Engineer: The target is Exocyst complex component 7, with this sequence: MKQYWYSSSPLQAILFLQQLLDFHETAGAMLASQVLGDTYNIPLDPRETSSASSSTSDFNKRLLSSYICKVLGNLQLNLLSKSKVYEDSALSSIFLHNNYNYILKSLEKSELIQLVTVTHRKAESSYKELIKQQIDFYQRSWLKVLEHLTDKNMPVFQPGAKLKDKERQVIKDKFKGFNDGLEELCKIQKGWAIPDKEQRDFIRQSQKKIVSDAYRAFLQRCANISFTKNPEKYLKYRPEEVEEMIEKLFDTSA

The starting minibinder is: MTSKEEAKELTKEYADKFIEKYGSLEEFDNFELLILDVFQIVANSGNEKSHKEMIRIYKKVFG

The two are predicted to dock like this:
């Protein structure tokens, strides 16, 4: 929980790369002169490099870019490994989202992205796709809760028809499964952190819409069905109350 | 202490810190080894300007 954002090793790696940028010609020349350039030289796309126009300065710049890309790639692998310490895979996805977003914003702010694109032309879109994938993986944590709201095993209803006891129990079980699942996920995920406010607001709104739309549709399908004498026990939340609960996700802030 | 001697001392400090954390150099994450490699290259060079720059970076980032 408190370690979602501030792993010291990734932060220090990014700060180190930013400092290398300040003397990139010297750093590139050192890599080239020590033969370590071959060790860190990520294969360059021949179409992106001009051998006929290559100079020592251009070669050193590409070599530094290749080194930086290798550091970033290994940082990504380190973050993947660290994310596996969480038992909840949704928390792992929030951890990865937060760190990938930090890396992308840091690259854009520091002009490192321009040097990175010498070697990895699609670096910005690649990080955006990684971030999107982690949001999608997080949202899968809600699938078990949302399955209760689907038509699976739902009795076929004629208006005014009486339900059998087994049919009423299916509807009761769906409400109970949704209510219990909603309460459990909101209790757990309220304590998770997304430091970037824009990303936090986006994920909250996306999750609110997905869950609230599914719940409203389920309520509409049940609107003319008398399945219980105790509706308060099952219709525990109005859609607006569900939305309010989801707005409280990721409430662990500074 | 010369700038070369200081750069070598900081390179050893960096490596020792992670050996203490992980038990051996073979347990380092690859990105930490990539940083160590640069520090070792600079510290072993004869370039005083590079020594001073490495010392500045180390103190700013890892100090």
């Amino acid at each position: 929980m408190k370690q979602y954002w501030y792993s010291s090793s990734p932060l220090q790696a990014i700060l180190f790369l930013q400092q290398l940028l300040d003397f990139h010609e010297t750093a590139g020349a050192m890599l080239a002169s020590q033969v370590l350039g071959d060790t860190y030289n990520i294969p360059l796309d021949p179409r992106e490099t001009s051998s006929a126009s290559s100079s020592t300065s251009d070669f050193n710049k590409r070599l530094l870019s290749s080194y930086i890309c290798k550091v970033l790639g290994n940082l990504q692998l380190n973050l993947l490994s660290k994310s596996k310490v969480y038992e909840d895979s949704a928390l792992s996805s929030i951890f990865l989202h937060n760190n990938y977003n930090y890396i992308l914003k840091s690259l854009e702010k520091s002009e490192l992205i321009q040097l990175v694109t010498v070697t990895h032309r699609k670096a910005e879109s690649s990080y955006k796709e990684l971030i999107k994938q982690q949001i999608d993986f997080y949202q899968r944590s809600w699938l078990k809760v949302l399955e209760h709201l689907t038509d699976k095993n739902m009795p076929v209803f004629q208006p005014g028809a009486k339900l059998k006891d087994k049919e009423r129990q299916v509807i009761k079980d769906k409400f109970k499964g949704f209510n219990d699942g909603l309460e459990e996920l909101c209790k757990i995920q309220k304590g998770w952190a997304i430091p970037d406010k824009e990303q936090r607001d986006f994920i909250r709104q996306s999750q609110k819409k997905i869950v609230s739309d599914a719940y409203r549709a389920f309520l509409q399908r049940c609107a003319n069905i008398s399945f219980t004498k105790n509706p308060e026990k099952y219709l525990k939340y109005r859609p607006e109350e569900v939305e309010e609960m989801i707005e409280k996700l990721f409430d662990t802030s500074a | 202490m010369t700038s070369k001697e200081e750069a070598k001392e900081l390179t050893k400090e960096y490596a020792d810190k992670f050996i203490e954390k992980y038990g051996s150099l073979e347990e380092f994450d690859n990105f930490e080894l990539l940083i160590l490699d640069v520090f070792q290259i600079v510290a072993n060079s004869g370039n005083e300007k590079s020594h001073k720059e490495m010392i500045r970076i180390y103190k700013k980032v890892f100090g």

Analyst: All structures and effects discussed here come from computation, and none is measured experimentally.

Engineer: What does Phe31Trp, in the binder's second helix, do?

Analyst: Predicted affinity increases greatly. Tryptophan keeps phenylalanine's contacts with target Ser9, Ala13, Asn74, Leu75 and Asn78 and also reaches Val71. The larger ring probably fills this site more completely, outweighing the contacts that binder Asp29 and Asn30 lose. This variant becomes the template.

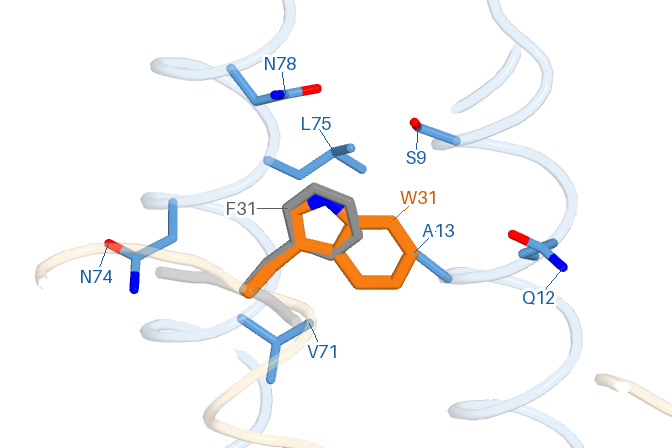
Phe31Trp, with the old side chain gray, the new one orange, and target residues including Ser9, Ala13, Val71 and Leu75 blue. Throughout, dashed lines are the polar contacts of just the one model drawn; the text counts only contacts that most of the models share.

Engineer: And Leu34Asp, a turn along that helix?

Analyst: The modelled interface deteriorates. Aspartate keeps the backbone hydrogen bond to target Tyr67 and adds a hydrogen bond to Asn74, but loses leucine's packing against Lys70. Partly burying a charge may cost more than the new bond returns. Leucine stays.

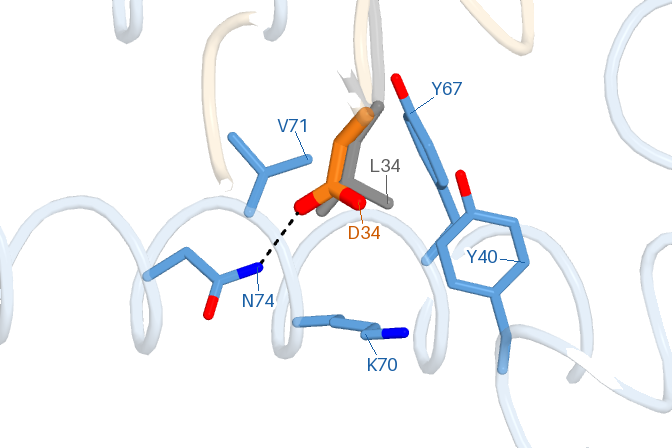
Leu34Asp beside target Tyr67, Lys70, Val71 and Asn74.

Engineer: What about Arg56Pro, in the third helix?

Analyst: Predicted affinity decreases, so the template keeps arginine. Its hydrogen bond to target Gln19 disappears in the variant, and proline makes no lasting contact. Proline also lacks the backbone amide hydrogen that a helix relies on, so it may disturb this stretch of the binder.

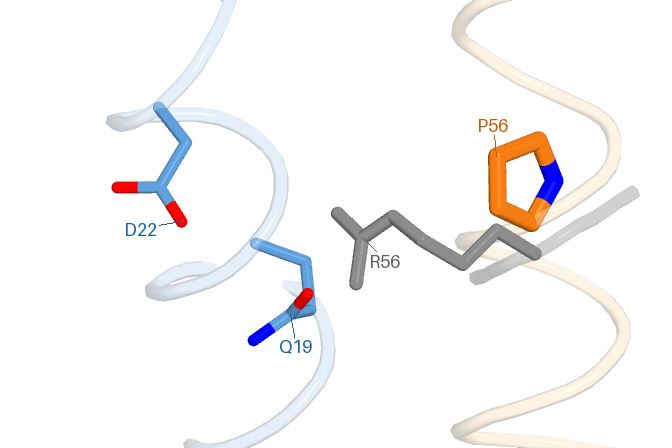
Arg56Pro near target Gln19 and Asp22.

Engineer: How does Val38Tyr fare, in the middle of the second helix?

Analyst: It brings a large improvement in the modelled interface. Valine touches only target Tyr67 in the template, whereas tyrosine also reaches Leu20, Ala27 and Leu31. The ring seems to fill a hydrophobic space that valine is too short for. Elsewhere, binder Glu53 gains a hydrogen bond to target Thr26, while binder Arg56 loses its bond to target Gln19. This is the new template.

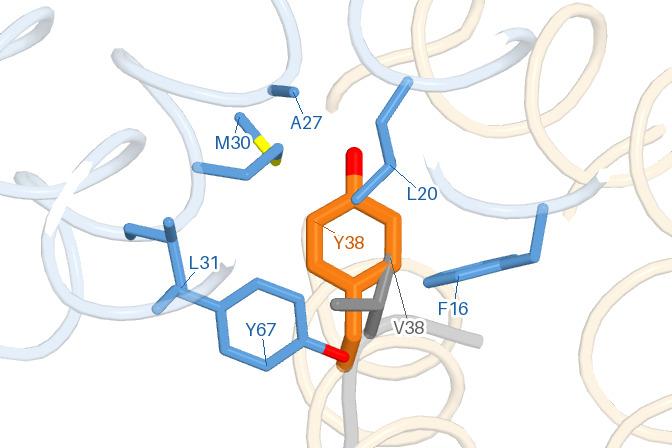
Val38Tyr among target Leu20, Ala27, Leu31 and Tyr67.

Engineer: What happens with Ile35Leu, on the same helix?

Analyst: Predicted affinity is essentially unchanged. Both isomers rest against target Phe16, and leucine's extra contact with Val71 brings no evident benefit. Isoleucine remains.

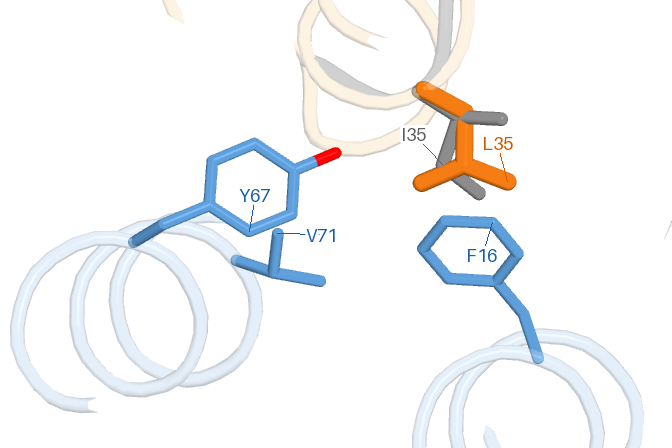
Ile35Leu with target Phe16, Tyr67 and Val71.

Engineer: And Asn30Met, where that helix begins?

Analyst: The modelled interface holds about level. Methionine lies against target Asn74, which asparagine only grazes, and binder Asp29 regains its hydrogen bond to target Asn78. However, binder Trp31 and Leu34 lose contact with target Val71 and Asn74, respectively. These shifts may cancel out, and the change is not kept.

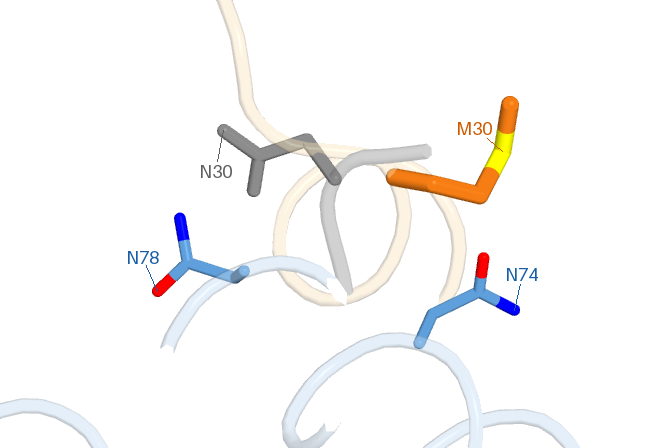
Asn30Met next to target Asn74 and Asn78.

Engineer: What does the second-helix pair Leu34Asp/Tyr38Phe give?

Analyst: A decrease in predicted affinity, so the template stands. Where leucine offered packing, aspartate adds a salt bridge to target Lys70 and a hydrogen bond to Asn74. Phenylalanine keeps tyrosine's partners and adds target Phe16. These contacts do not explain the loss. The aspartate was unfavorable alone in an earlier template, but this variant cannot divide the blame.

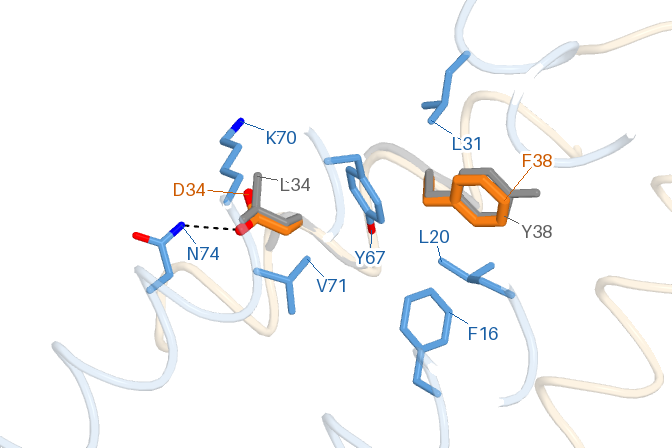
Leu34Asp/Tyr38Phe with target Phe16, Leu20, Tyr67, Lys70 and Asn74.

Engineer: How about Ile57Met/Phe62Tyr, in the third helix?

Analyst: Predicted affinity hardly moves. Methionine meets the same target residues as isoleucine: Phe16, Gln19, Leu20 and Phe23. Phenylalanine sits against target Gln12, while tyrosine only brushes Gln12 and Phe16. Neither change is carried forward.

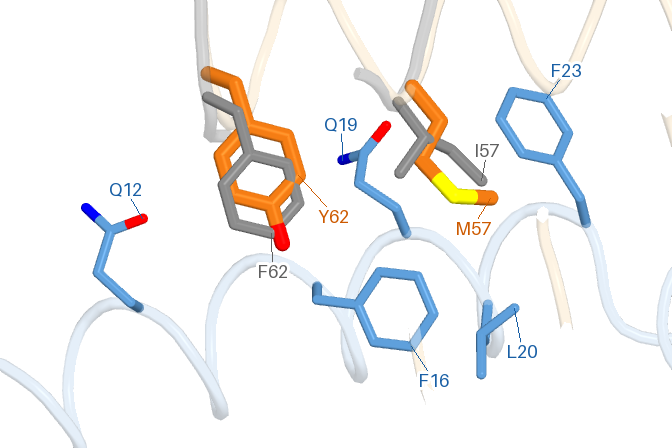
Ile57Met/Phe62Tyr alongside target Gln12, Phe16, Gln19, Leu20 and Phe23.

Engineer: Glu53Lys reverses a charge on that helix. What follows?

Analyst: The modelled interface deteriorates, and glutamate stays. Lysine still touches target Phe23 but trades the hydrogen bond with Thr26 for one with Gln19, which in turn loses its contact with binder Lys60. Another positive charge near binder Arg56 and Lys60 may be unfavorable, though that is an inference.

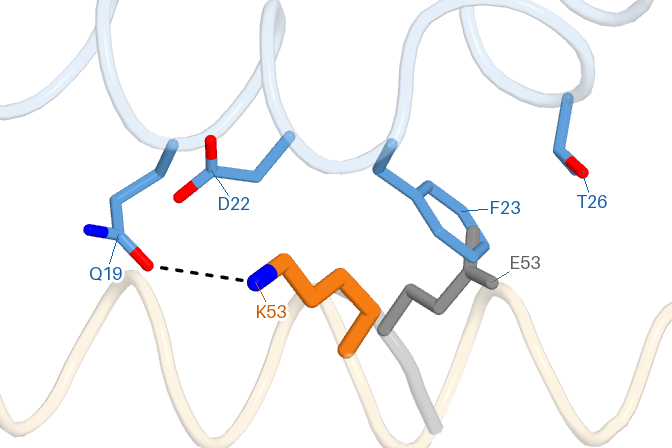
Glu53Lys near target Gln19, Asp22, Phe23 and Thr26.

Engineer: Back on the second helix, what of Leu34Ser/Ile41Leu?

Analyst: There is no appreciable shift in predicted affinity. Serine gives up packing against target Lys70, Val71 and Asn74, but keeps the backbone bond to Tyr67 and hydrogen-bonds to Asn74. Binder Leu41 adds target Leu31 to the existing Met30 and Gln34 contacts. Either the changes compensate, or binder position 34 accepts a small neutral residue more readily than a charged one. The template is unaltered.

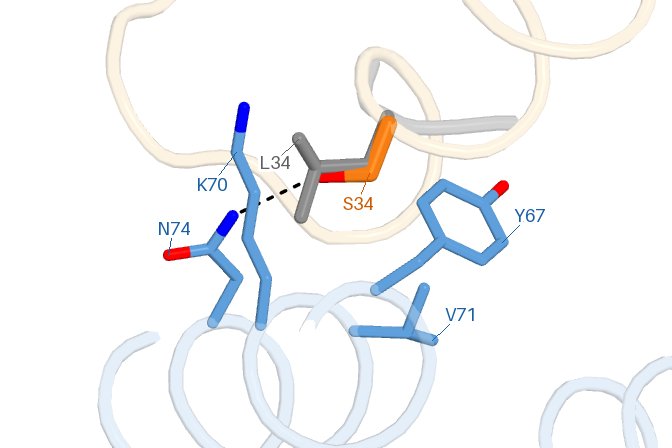
Leu34Ser beside target Tyr67, Lys70, Val71 and Asn74.

Engineer: And Tyr38Phe by itself?

Analyst: Predicted affinity decreases. Phenylalanine retains target Leu20, Ala27, Leu31 and Tyr67 and adds Phe23, while binder Glu53 loses its hold on target Thr26. The hydroxyl appears to matter, yet it shows no hydrogen bond to the target, so the contacts leave the reason unclear. Tyrosine is retained.

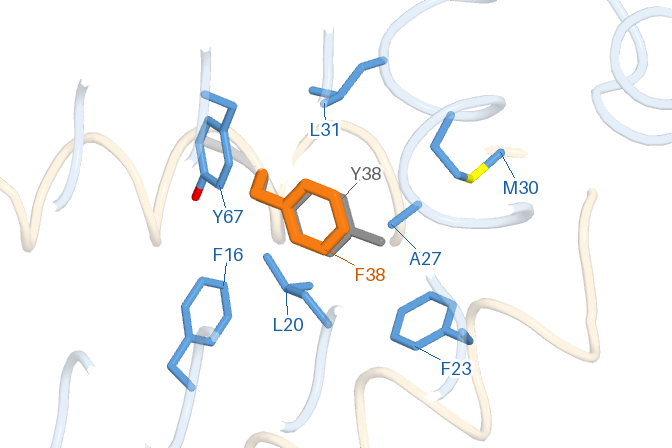
Tyr38Phe among target Leu20, Phe23, Ala27, Leu31 and Tyr67.

Engineer: Phe28Ala/Arg56Ile alters a loop and the third helix. How does it compare?

Analyst: The modelled interface improves, and both changes enter the template. Isoleucine settles against target Phe23, which arginine only skims, and a nonpolar side chain plausibly suits that ring. Binder position 28 has no persistent target contact with either residue, but its neighbors Asp29 and Asn30 re-engage target Asn78 and Asn74. Either change could be responsible, since neither appears alone.

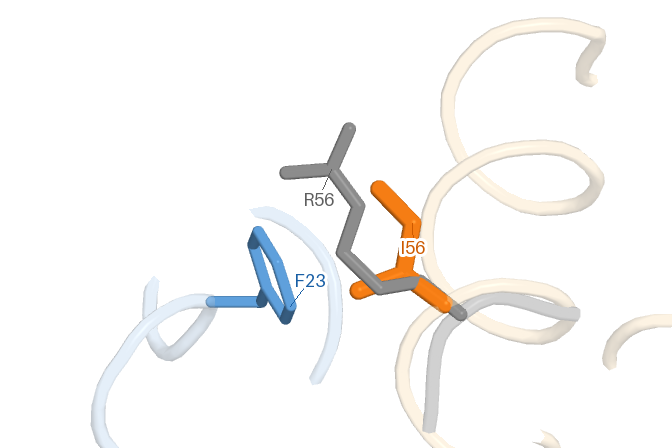
Arg56Ile next to target Phe23.

Engineer: What does Asp29Ala do in that loop?

Analyst: It leaves predicted affinity about where it was. Alanine still touches target Asn78 but loses the hydrogen bond, suggesting that this bond contributes little. Aspartate stays.

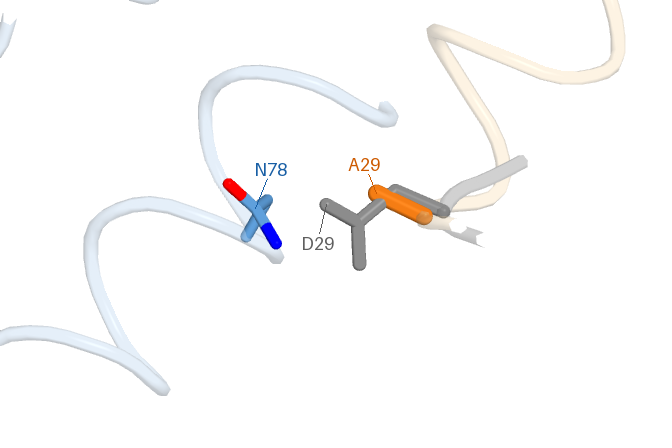
Asp29Ala beside target Asn78.

Engineer: And Ile35Val, in the second helix?

Analyst: The modelled interface is much the same. Valine is one carbon smaller and still reaches target Phe16, which seems to be enough here. The template keeps isoleucine.

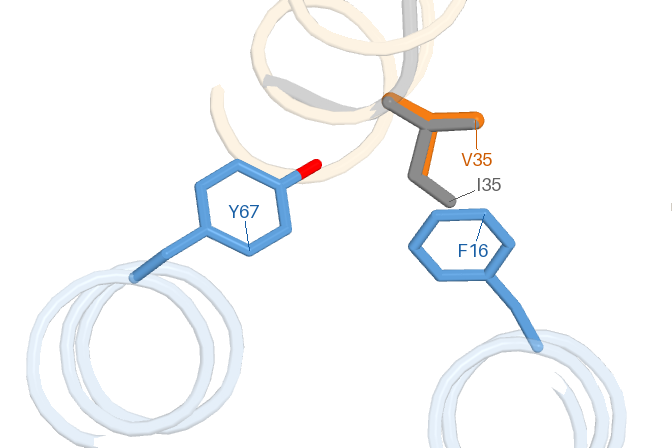
Ile35Val with target Phe16 and Tyr67.

Engineer: What is the effect of Glu53Ala, in the third helix?

Analyst: Predicted affinity holds roughly steady, and the change is not adopted. Alanine keeps the contact with target Phe23 and loses both the packing and the hydrogen bond with Thr26. That bond therefore looks dispensable, and its loss alone is unlikely to explain Glu53Lys or Tyr38Phe.

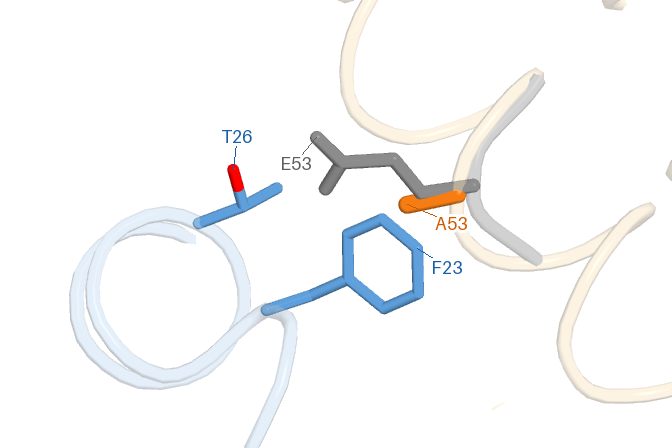
Glu53Ala near target Phe23 and Thr26.

Engineer: How does Ile57Leu do, a turn further on?

Analyst: The modelled interface neither improves nor deteriorates noticeably. Like isoleucine, leucine covers target Phe16, Gln19, Leu20 and Phe23, so branching seems to matter little here. Isoleucine remains.

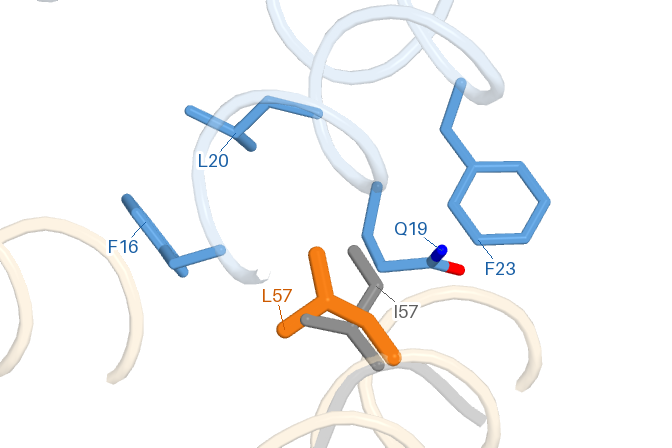
Ile57Leu against target Phe16, Gln19, Leu20 and Phe23.

Engineer: Which variant ranks highest overall?

Analyst: The template carrying Phe28Ala/Phe31Trp/Val38Tyr/Arg56Ile. Its predicted affinity is far above that of the start, and its interface is modelled with confidence. Its sequence is: MTSKEEAKELTKEYADKFIEKYGSLEEADNWELLILDYFQIVANSGNEKSHKEMIIIYKKVFG

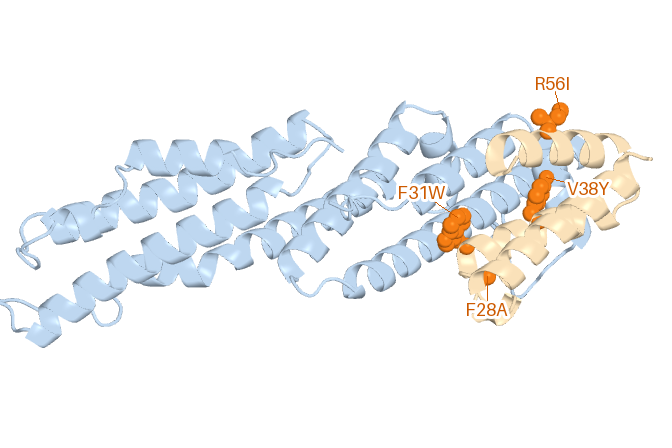
The whole final complex, with the target pale blue, the binder pale orange and the side chains that differ from the start as orange spheres.

Engineer: So what does this target want from a binder?

Analyst: Above all, the predictions favor two large aromatic residues on the binder's second helix. Tryptophan at 31 spans target Ser9, Ala13, Asn74, Leu75 and Asn78. Tyrosine at 38 meets target Leu20, Ala27, Leu31 and Tyr67, and is preferred to both valine and phenylalanine.

Around these, they favor nonpolar cover for target Phe16 and Phe23, with some freedom of shape. Binder position 35 takes isoleucine, leucine or valine, and 57 takes isoleucine, leucine or, in a paired change, methionine. Isoleucine at 56 is favored together with alanine at 28. The hydrogen bonds from binder Asp29 and Glu53 each appear optional.

The predictions argue against aspartate at binder position 34, lysine at 53 and proline within the helix at 56. The first two gain new hydrogen bonds and still decrease predicted affinity, so an added polar contact is a poor guide on this largely hydrophobic surface.